# Reshaping a minibinder for a Peronosporaceae protein

The surface this binder covers is a strand with an exposed backbone edge, flanked by oily side chains and loops. It belongs to a restriction endonuclease domain-containing protein from Peronosporaceae, possibly shown here as a single domain. All structures and binding outcomes below come from computation, not measurement.

Target: MVPSDSADHKWNVDDWNAFVRNESQQAMKSTHMEWCDGNILIVEFPSREHSIFCTEFDMSINANDHFRRHLNTYRDAYVETTDRRLEPDASFGPRIAPLPAGIQEYGDWHTLKVEVGCSRRWGDSPGQLDWKANQWTTFPGVRYVLCVAVWPRLARAEYKLYMVQGLNIRLDPQAPIPVVNPTPVVFDSRALLGLEPLDVLPPGFADTFTIDLYEVLTEARERGMY

Starting binder, 79 residues: ESVRKVSSDNIKTKKKVSDDEIRYDIEIKLSNGAIITIKLIYDLEGRLISLEAENDSDEYPAVNIILSPDIDVEVYEYE

Folding the sequences together gives this model.
Amino acid sequence: MVPSDSADHKWNVDDWNAFVRNESQQAMKSTHMEWCDGNILIVEFPSREHSIFCTEFDMSINANDHFRRHLNTYRDAYVETTDRRLEPDASFGPRIAPLPAGIQEYGDWHTLKVEVGCSRRWGDSPGQLDWKANQWTTFPGVRYVLCVAVWPRLARAEYKLYMVQGLNIRLDPQAPIPVVNPTPVVFDSRALLGLEPLDVLPPGFADTFTIDLYEVLTEARERGMY
Amino acid sequence: ESVRKVSSDNIKTKKKVSDDEIRYDIEIKLSNGAIITIKLIYDLEGRLISLEAENDSDEYPAVNIILSPDIDVEVYEYE
């Protein structure tokens, strides 16, 4: 039965929860579908390029011993609120800092979200990269959203690094930056770790953390044999 | 700016009602000739129980698909 509240053509949260909890629905996990504002969005089709890039990103960021030891990798683990359930392409969160208000477990605390678009492009239309980045502002504890648009055969890429100003605060618009040699993306380490600006960092963890997206892109391209 | 809504002429929906399920097969033809298929299964009470989407091409599409419960499908292509 289609929900008949004030938006006649919309899925309510109960419909969506029933759908995602049904064991017979295991086939849909690989389509990157999301529920938002009563509609189902199919925004990124399964592709080898998308999978290889996401995998190489996870491997590259964790090649740093300090990152690997002090942040958890949750990959595409979904998170939800009362009106949406979203899956990132990659996600990472602290292990040690005290849990912020509104978050019950470290597994629900992701300070960095990554969105990779092979089918998606820049823009605020539902399902596009900038739109998705703004959806992450509705989740407590998110500090960064890294968006990467890649082109067929991983031939080129562009990125945006959004700093989240606060819960439910819309992101400041940014222009995409081409991924060229080199393309260092720089994070404030305390933000990644969920620490306050003057808190002591773990031993050996530098004030900034950097990942070179050109290295990620070219390694992913080589692994995909492109 | 490089967004195009796919015409309804290129979206074909086939509905089949059985004893215990309502099935939709949606075929979307993109400007580059690629075909996307979406298969939806509802129970007779109108609850969605299965959704599957596929691209038939080696080239991945730059698209966005928005589905509503009454199978109002909006498809946007990006350059």

Each step makes swaps in the working design, the best binder so far, and is compared with it.

## E to G at position 45, A to Q at 53, Y to T at 78

Are these swaps expected to increase affinity? No, a large decrease is expected, with no reliable pose. The binder's small A53 had rested against target I42 and F45, where polar glutamine may fit poorly. Binder Y78 had touched target Q128, while E45 had no steady partner. Any of the swaps could be responsible, and none is kept.

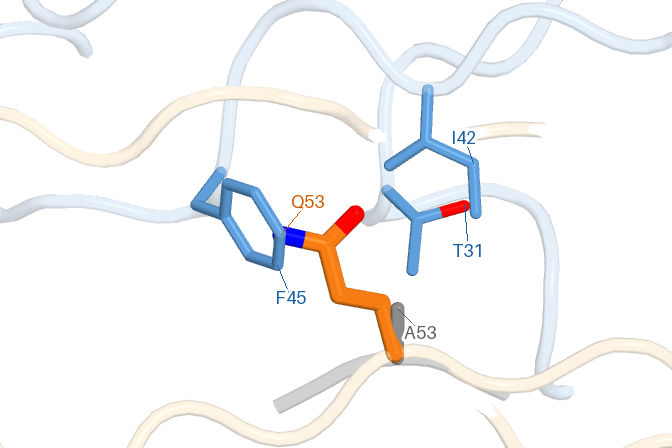
A to Q at position 53, overlaid on the earlier pose near target I42 and F45, with the old side chain gray, the new orange and the target blue. Only one of the repeated predictions is pictured each time, with dashes for its possible hydrogen bonds; the description keeps to bonds found in a majority of the models.

## L to W at position 48, L to F at 51, P to F at 69

Would this variant hurt the binder's grip? Yes, it is predicted to weaken binding, so it is dropped. Tryptophan loses the leucine's contacts with target W11 and F19. Binder F51 trades target I40 for I42, and F69 reaches target W16. The pose moves and binder A53 leaves target I42 and F45, suggesting that the added bulk unseats the interface.

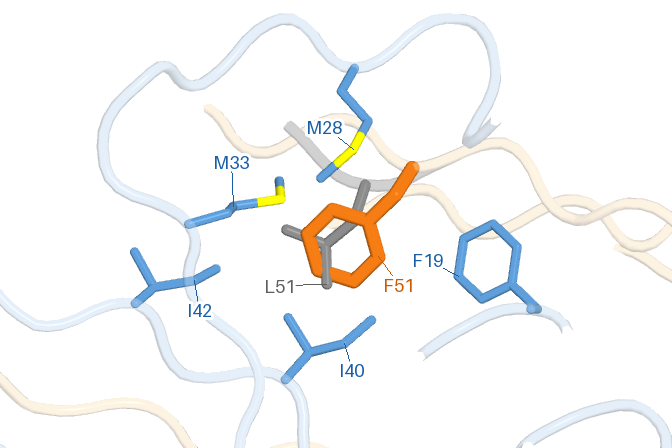
L to F at position 51, among target F19, M33, I40 and I42.

## E to Q at position 45, L to M at 48, L to E at 51

Does this variant gain or lose affinity? It loses heavily in the model, finding no dependable pose, and is discarded. Binder L51 had nestled against target M33 and I40. Burying a charge there is the likeliest problem, though the swaps are not tested separately.

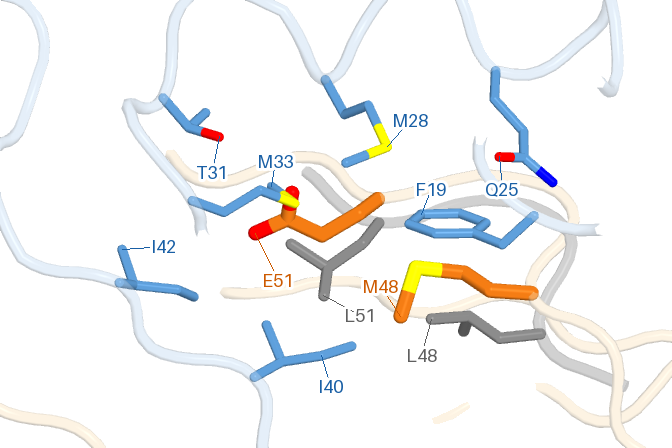
L to E at position 51 and L to M at 48, overlaid on the earlier pose near target F19, M33 and I40.

## E to K at position 45, N to D at 64, L to I at 67

Suppose someone makes these swaps: is that an upgrade? No, the prediction is more of a wash, and the working design stays. Binder position 64 trades a hydrogen bond to the target's P126 backbone for one to Q128. Binder I67 keeps its backbone bond to target I40 and adds contact with I42. Position 45 still has no steady partner.

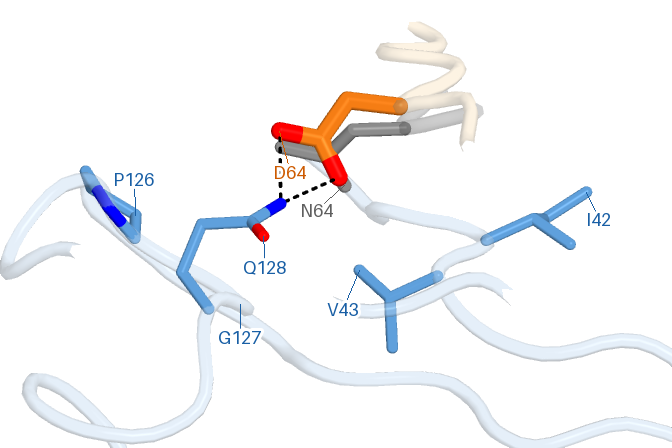
N to D at position 64, beside target P126 and Q128.

## Y to H at position 24

Is this variant predicted to bind more strongly? No, it appears to bind far more weakly, with no trustworthy pose, and is set aside. Binder Y24 has no steady target contact here, so the contacts offer no explanation. The tyrosine may support the binder's own fold.

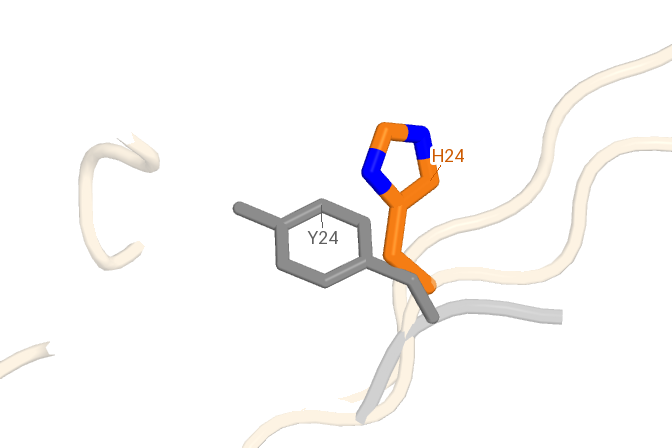
Y to H at position 24, overlaid on the earlier pose, with no target residue close enough to draw.

## E to L at position 45, A to F at 53, P to L at 61

Is higher affinity expected from this trio? No, little change is expected, and it is not adopted. Binder F53 adds target M28 to alanine's contacts, and L61 settles on target F45 while bonding through its backbone to S119. Binder N64 loses its bond to target P126, perhaps offsetting these gains.

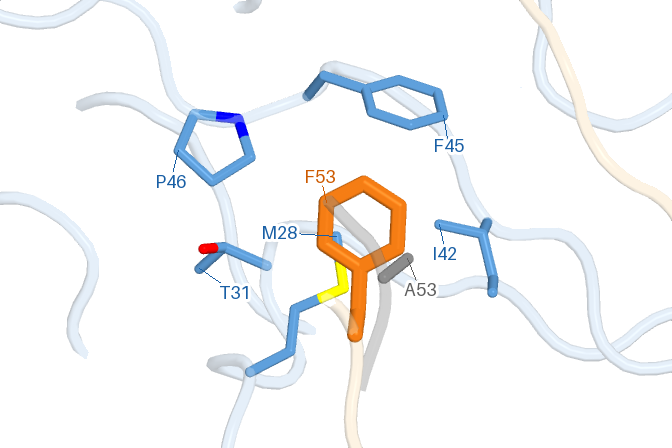
A to F at position 53, near target M28, I42 and F45.

## I to F at position 38, I to V at 65, I to F at 66

Would these swaps loosen the binder's hold? Yes, modelled binding weakens, so they are left behind. Binder F38 reaches target F45, but the shorter V65 loses it, and A53 loses target I42. Binder F66 keeps the same partners, target N39 and L41. Rearranged packing around the oily patch may be the cost.

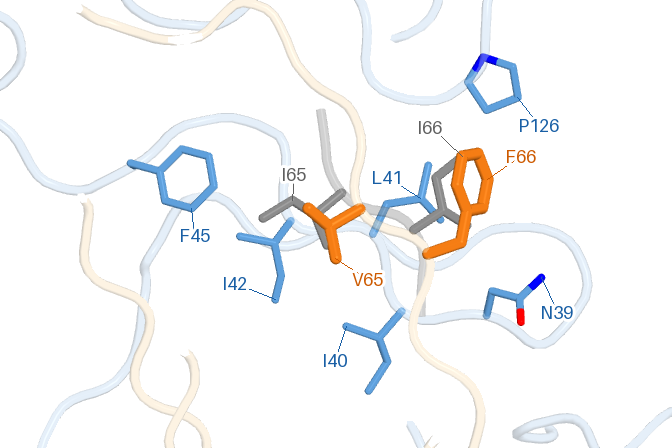
I to V at position 65 and I to F at 66, along target N39, L41, I42 and F45.

## E to Y at position 45, A to I at 53, N to W at 64

Is affinity gained or lost here? It is predicted to fall, and the working design stands. Tryptophan spreads across target L41, V43, P126, G127 and W131 but gives up asparagine's hydrogen bond. Binder I53 misses target F45, and I38 loses target I42. The broader contact at 64 apparently does not compensate.

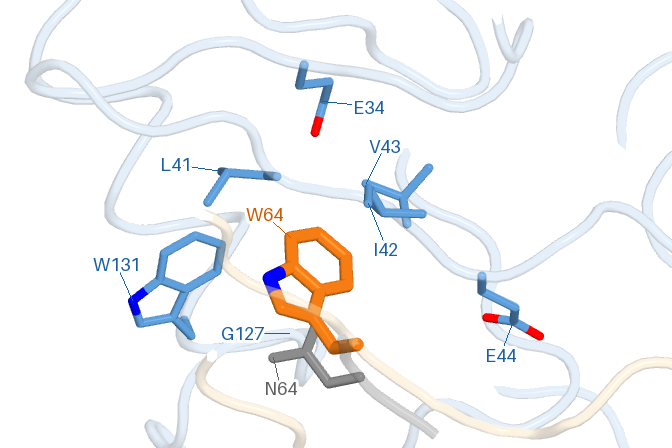
N to W at position 64, near target L41, V43, G127 and W131.

## I to V at position 49, V to P at 63, N to L at 64

Would swapping these in be an upgrade? No, the model calls it roughly even, so nothing carries forward. Proline, lacking a backbone NH, loses valine's bond to target S119, along with its F45 contact. Binder L64 trades a hydrogen bond for contact with target L41. The pose shifts, bringing binder Y60 and P61 onto target R121, which may balance the losses.

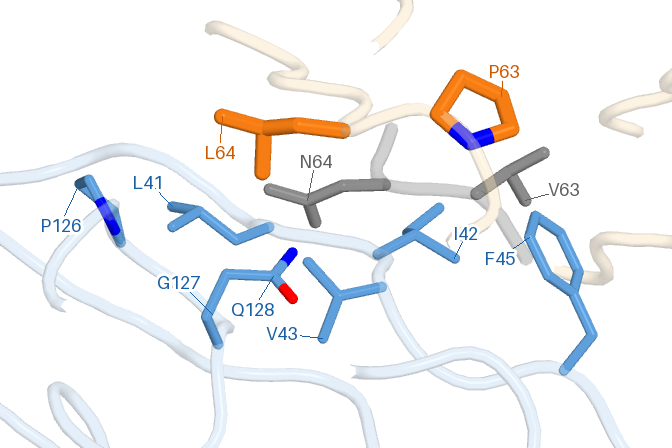
N to L at position 64 and V to P at 63, near target L41, I42, F45 and P126.

## L to F at position 51

Is this swap alone predicted to strengthen binding? No, binding appears weaker, and leucine stays. The ring adds target F19 and I42 to M33 and I40, but the binder shifts: its A53 loses target F45 and its P69 loses target H9. Phenylalanine seems too bulky for this spot.

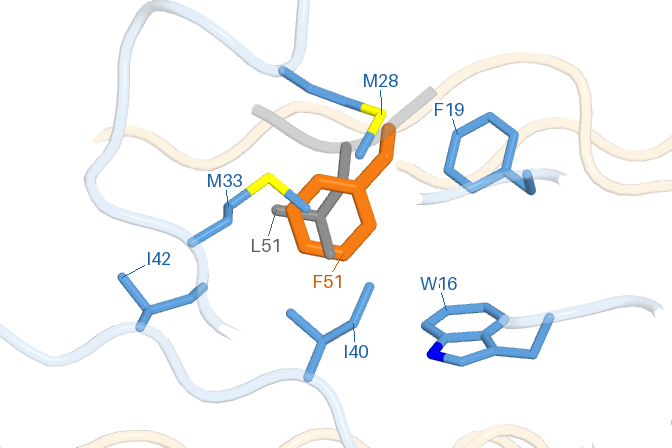
L to F at position 51, surrounded by target F19, M33, I40 and I42.

## N to D at position 55, Y to L at 60, Y to N at 78

Is this combination expected to raise affinity? Yes, an increase is expected, and it becomes the working design. As the pose adjusts, binder position 60 leaves target E49, C118, S119 and P152 for oily F45. Binder N78 hydrogen-bonds to target Q128 and the S119 backbone, where tyrosine only touched Q128. Binder D55, like asparagine, just grazes target F45. No swap can claim sole credit.

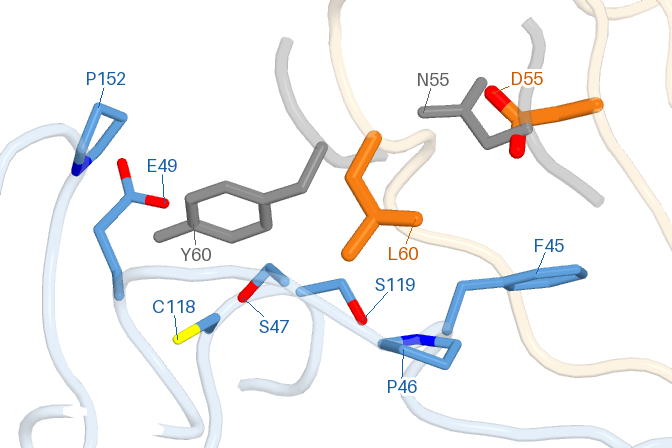
Y to L at position 60 and N to D at 55, near target F45, E49, C118 and S119.

## S to A at position 50, L to P at 60, L to I at 67

Would this set hurt the grip? No, it is predicted to improve it, and all three swaps are kept. Binder P60 lies against target S47 while neighbouring P61 takes up target F45; proline may stiffen this loop usefully. Binder A50 remains peripheral, and I67 preserves the backbone bond to target I40. Their separate contributions are unknown.

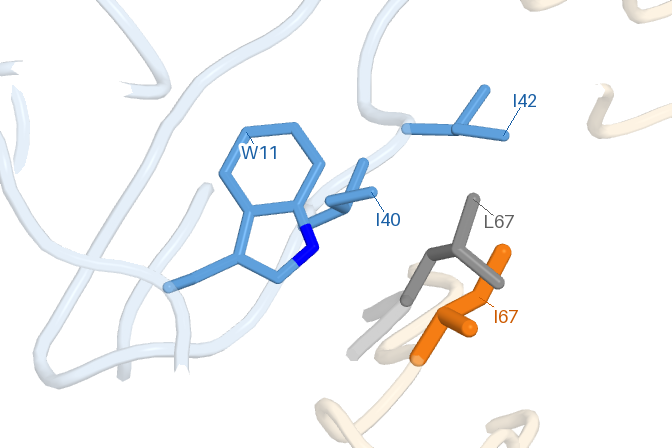
L to I at position 67, near target W11, I40 and I42.

## I to T at position 65

Does threonine gain or lose affinity? It loses a great deal in the prediction, so isoleucine stays. The backbone bond to target I42 survives, but side-chain contact with I42 and F45 disappears. Smaller and more polar, threonine probably leaves this oily patch poorly covered.

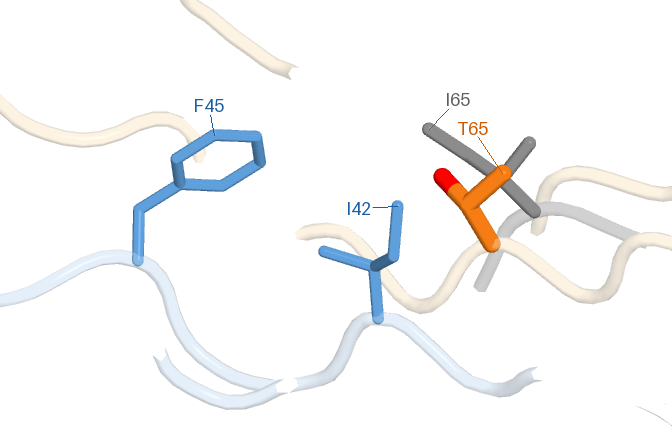
I to T at position 65, facing target I42 and F45.

## I to R at position 66

Suppose arginine goes in: is that an upgrade? Yes, a predicted upgrade, and it joins the working design. Its long stem lies on target N39 and L41, as isoleucine did, so local contacts do not explain the gain. Elsewhere, binder L51 picks up target M28 and P60 picks up target E49.

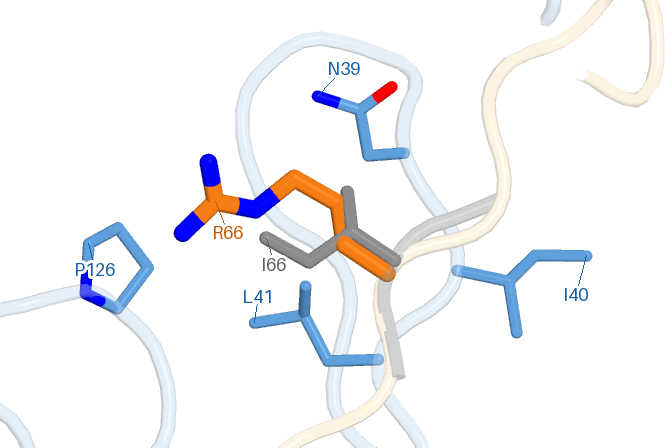
I to R at position 66, beside target N39 and L41.

## N to Y at position 78

Is restoring tyrosine predicted to tighten binding? No, binding appears comparable, and asparagine remains. Both residues touch target R121 and hydrogen-bond to Q128. Tyrosine gives up the bond to the target's S119 backbone but lies against Q128, apparently an even exchange.

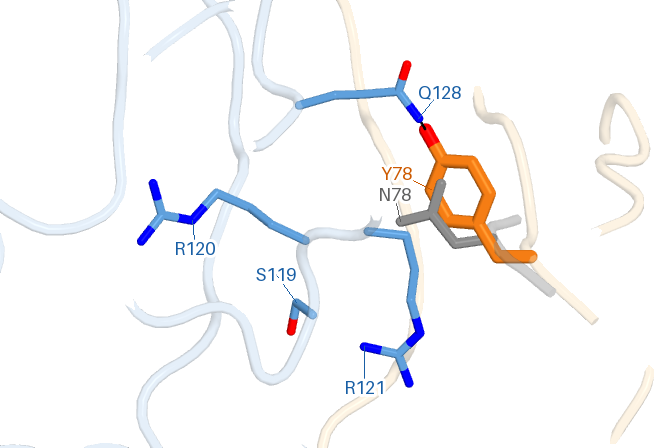
N to Y at position 78, near target S119, R121 and Q128.

## What the target asks of a binder

The best design carries A50, D55, P60, R66, I67 and N78. It is predicted to bind far better than the start, with a confidently modelled interface.

Final binder: ESVRKVSSDNIKTKKKVSDDEIRYDIEIKLSNGAIITIKLIYDLEGRLIALEAEDDSDEPPAVNIRISPDIDVEVYENE

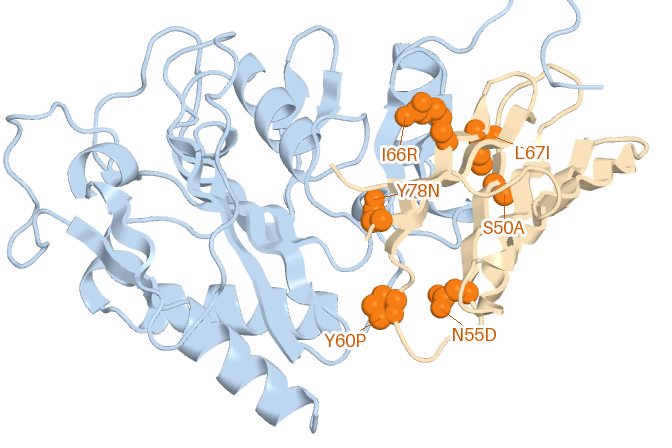
The whole final complex, target pale blue and binder pale orange, with changed side chains as orange spheres.

The predictions favor a binder strand whose positions 63, 65 and 67 bond backbone to backbone with target S119, I42 and I40. Around it, they favor modest oily side chains: isoleucine at 65 and alanine at 53 against target F45, leucine at 51 against M33, and leucine at 48 against W11 and F19.

At the edges, arginine is preferred to isoleucine at binder position 66, proline at 60 is part of a favorable combination, and either asparagine or tyrosine suits 78. Binder Y24, which ends up hydrogen-bonding to the backbone of target M1 and V2, is worth keeping.

The models argue against threonine at binder position 65, phenylalanine at 51 and histidine at 24. Less certainly, they discourage polar or charged side chains at 51 and 53.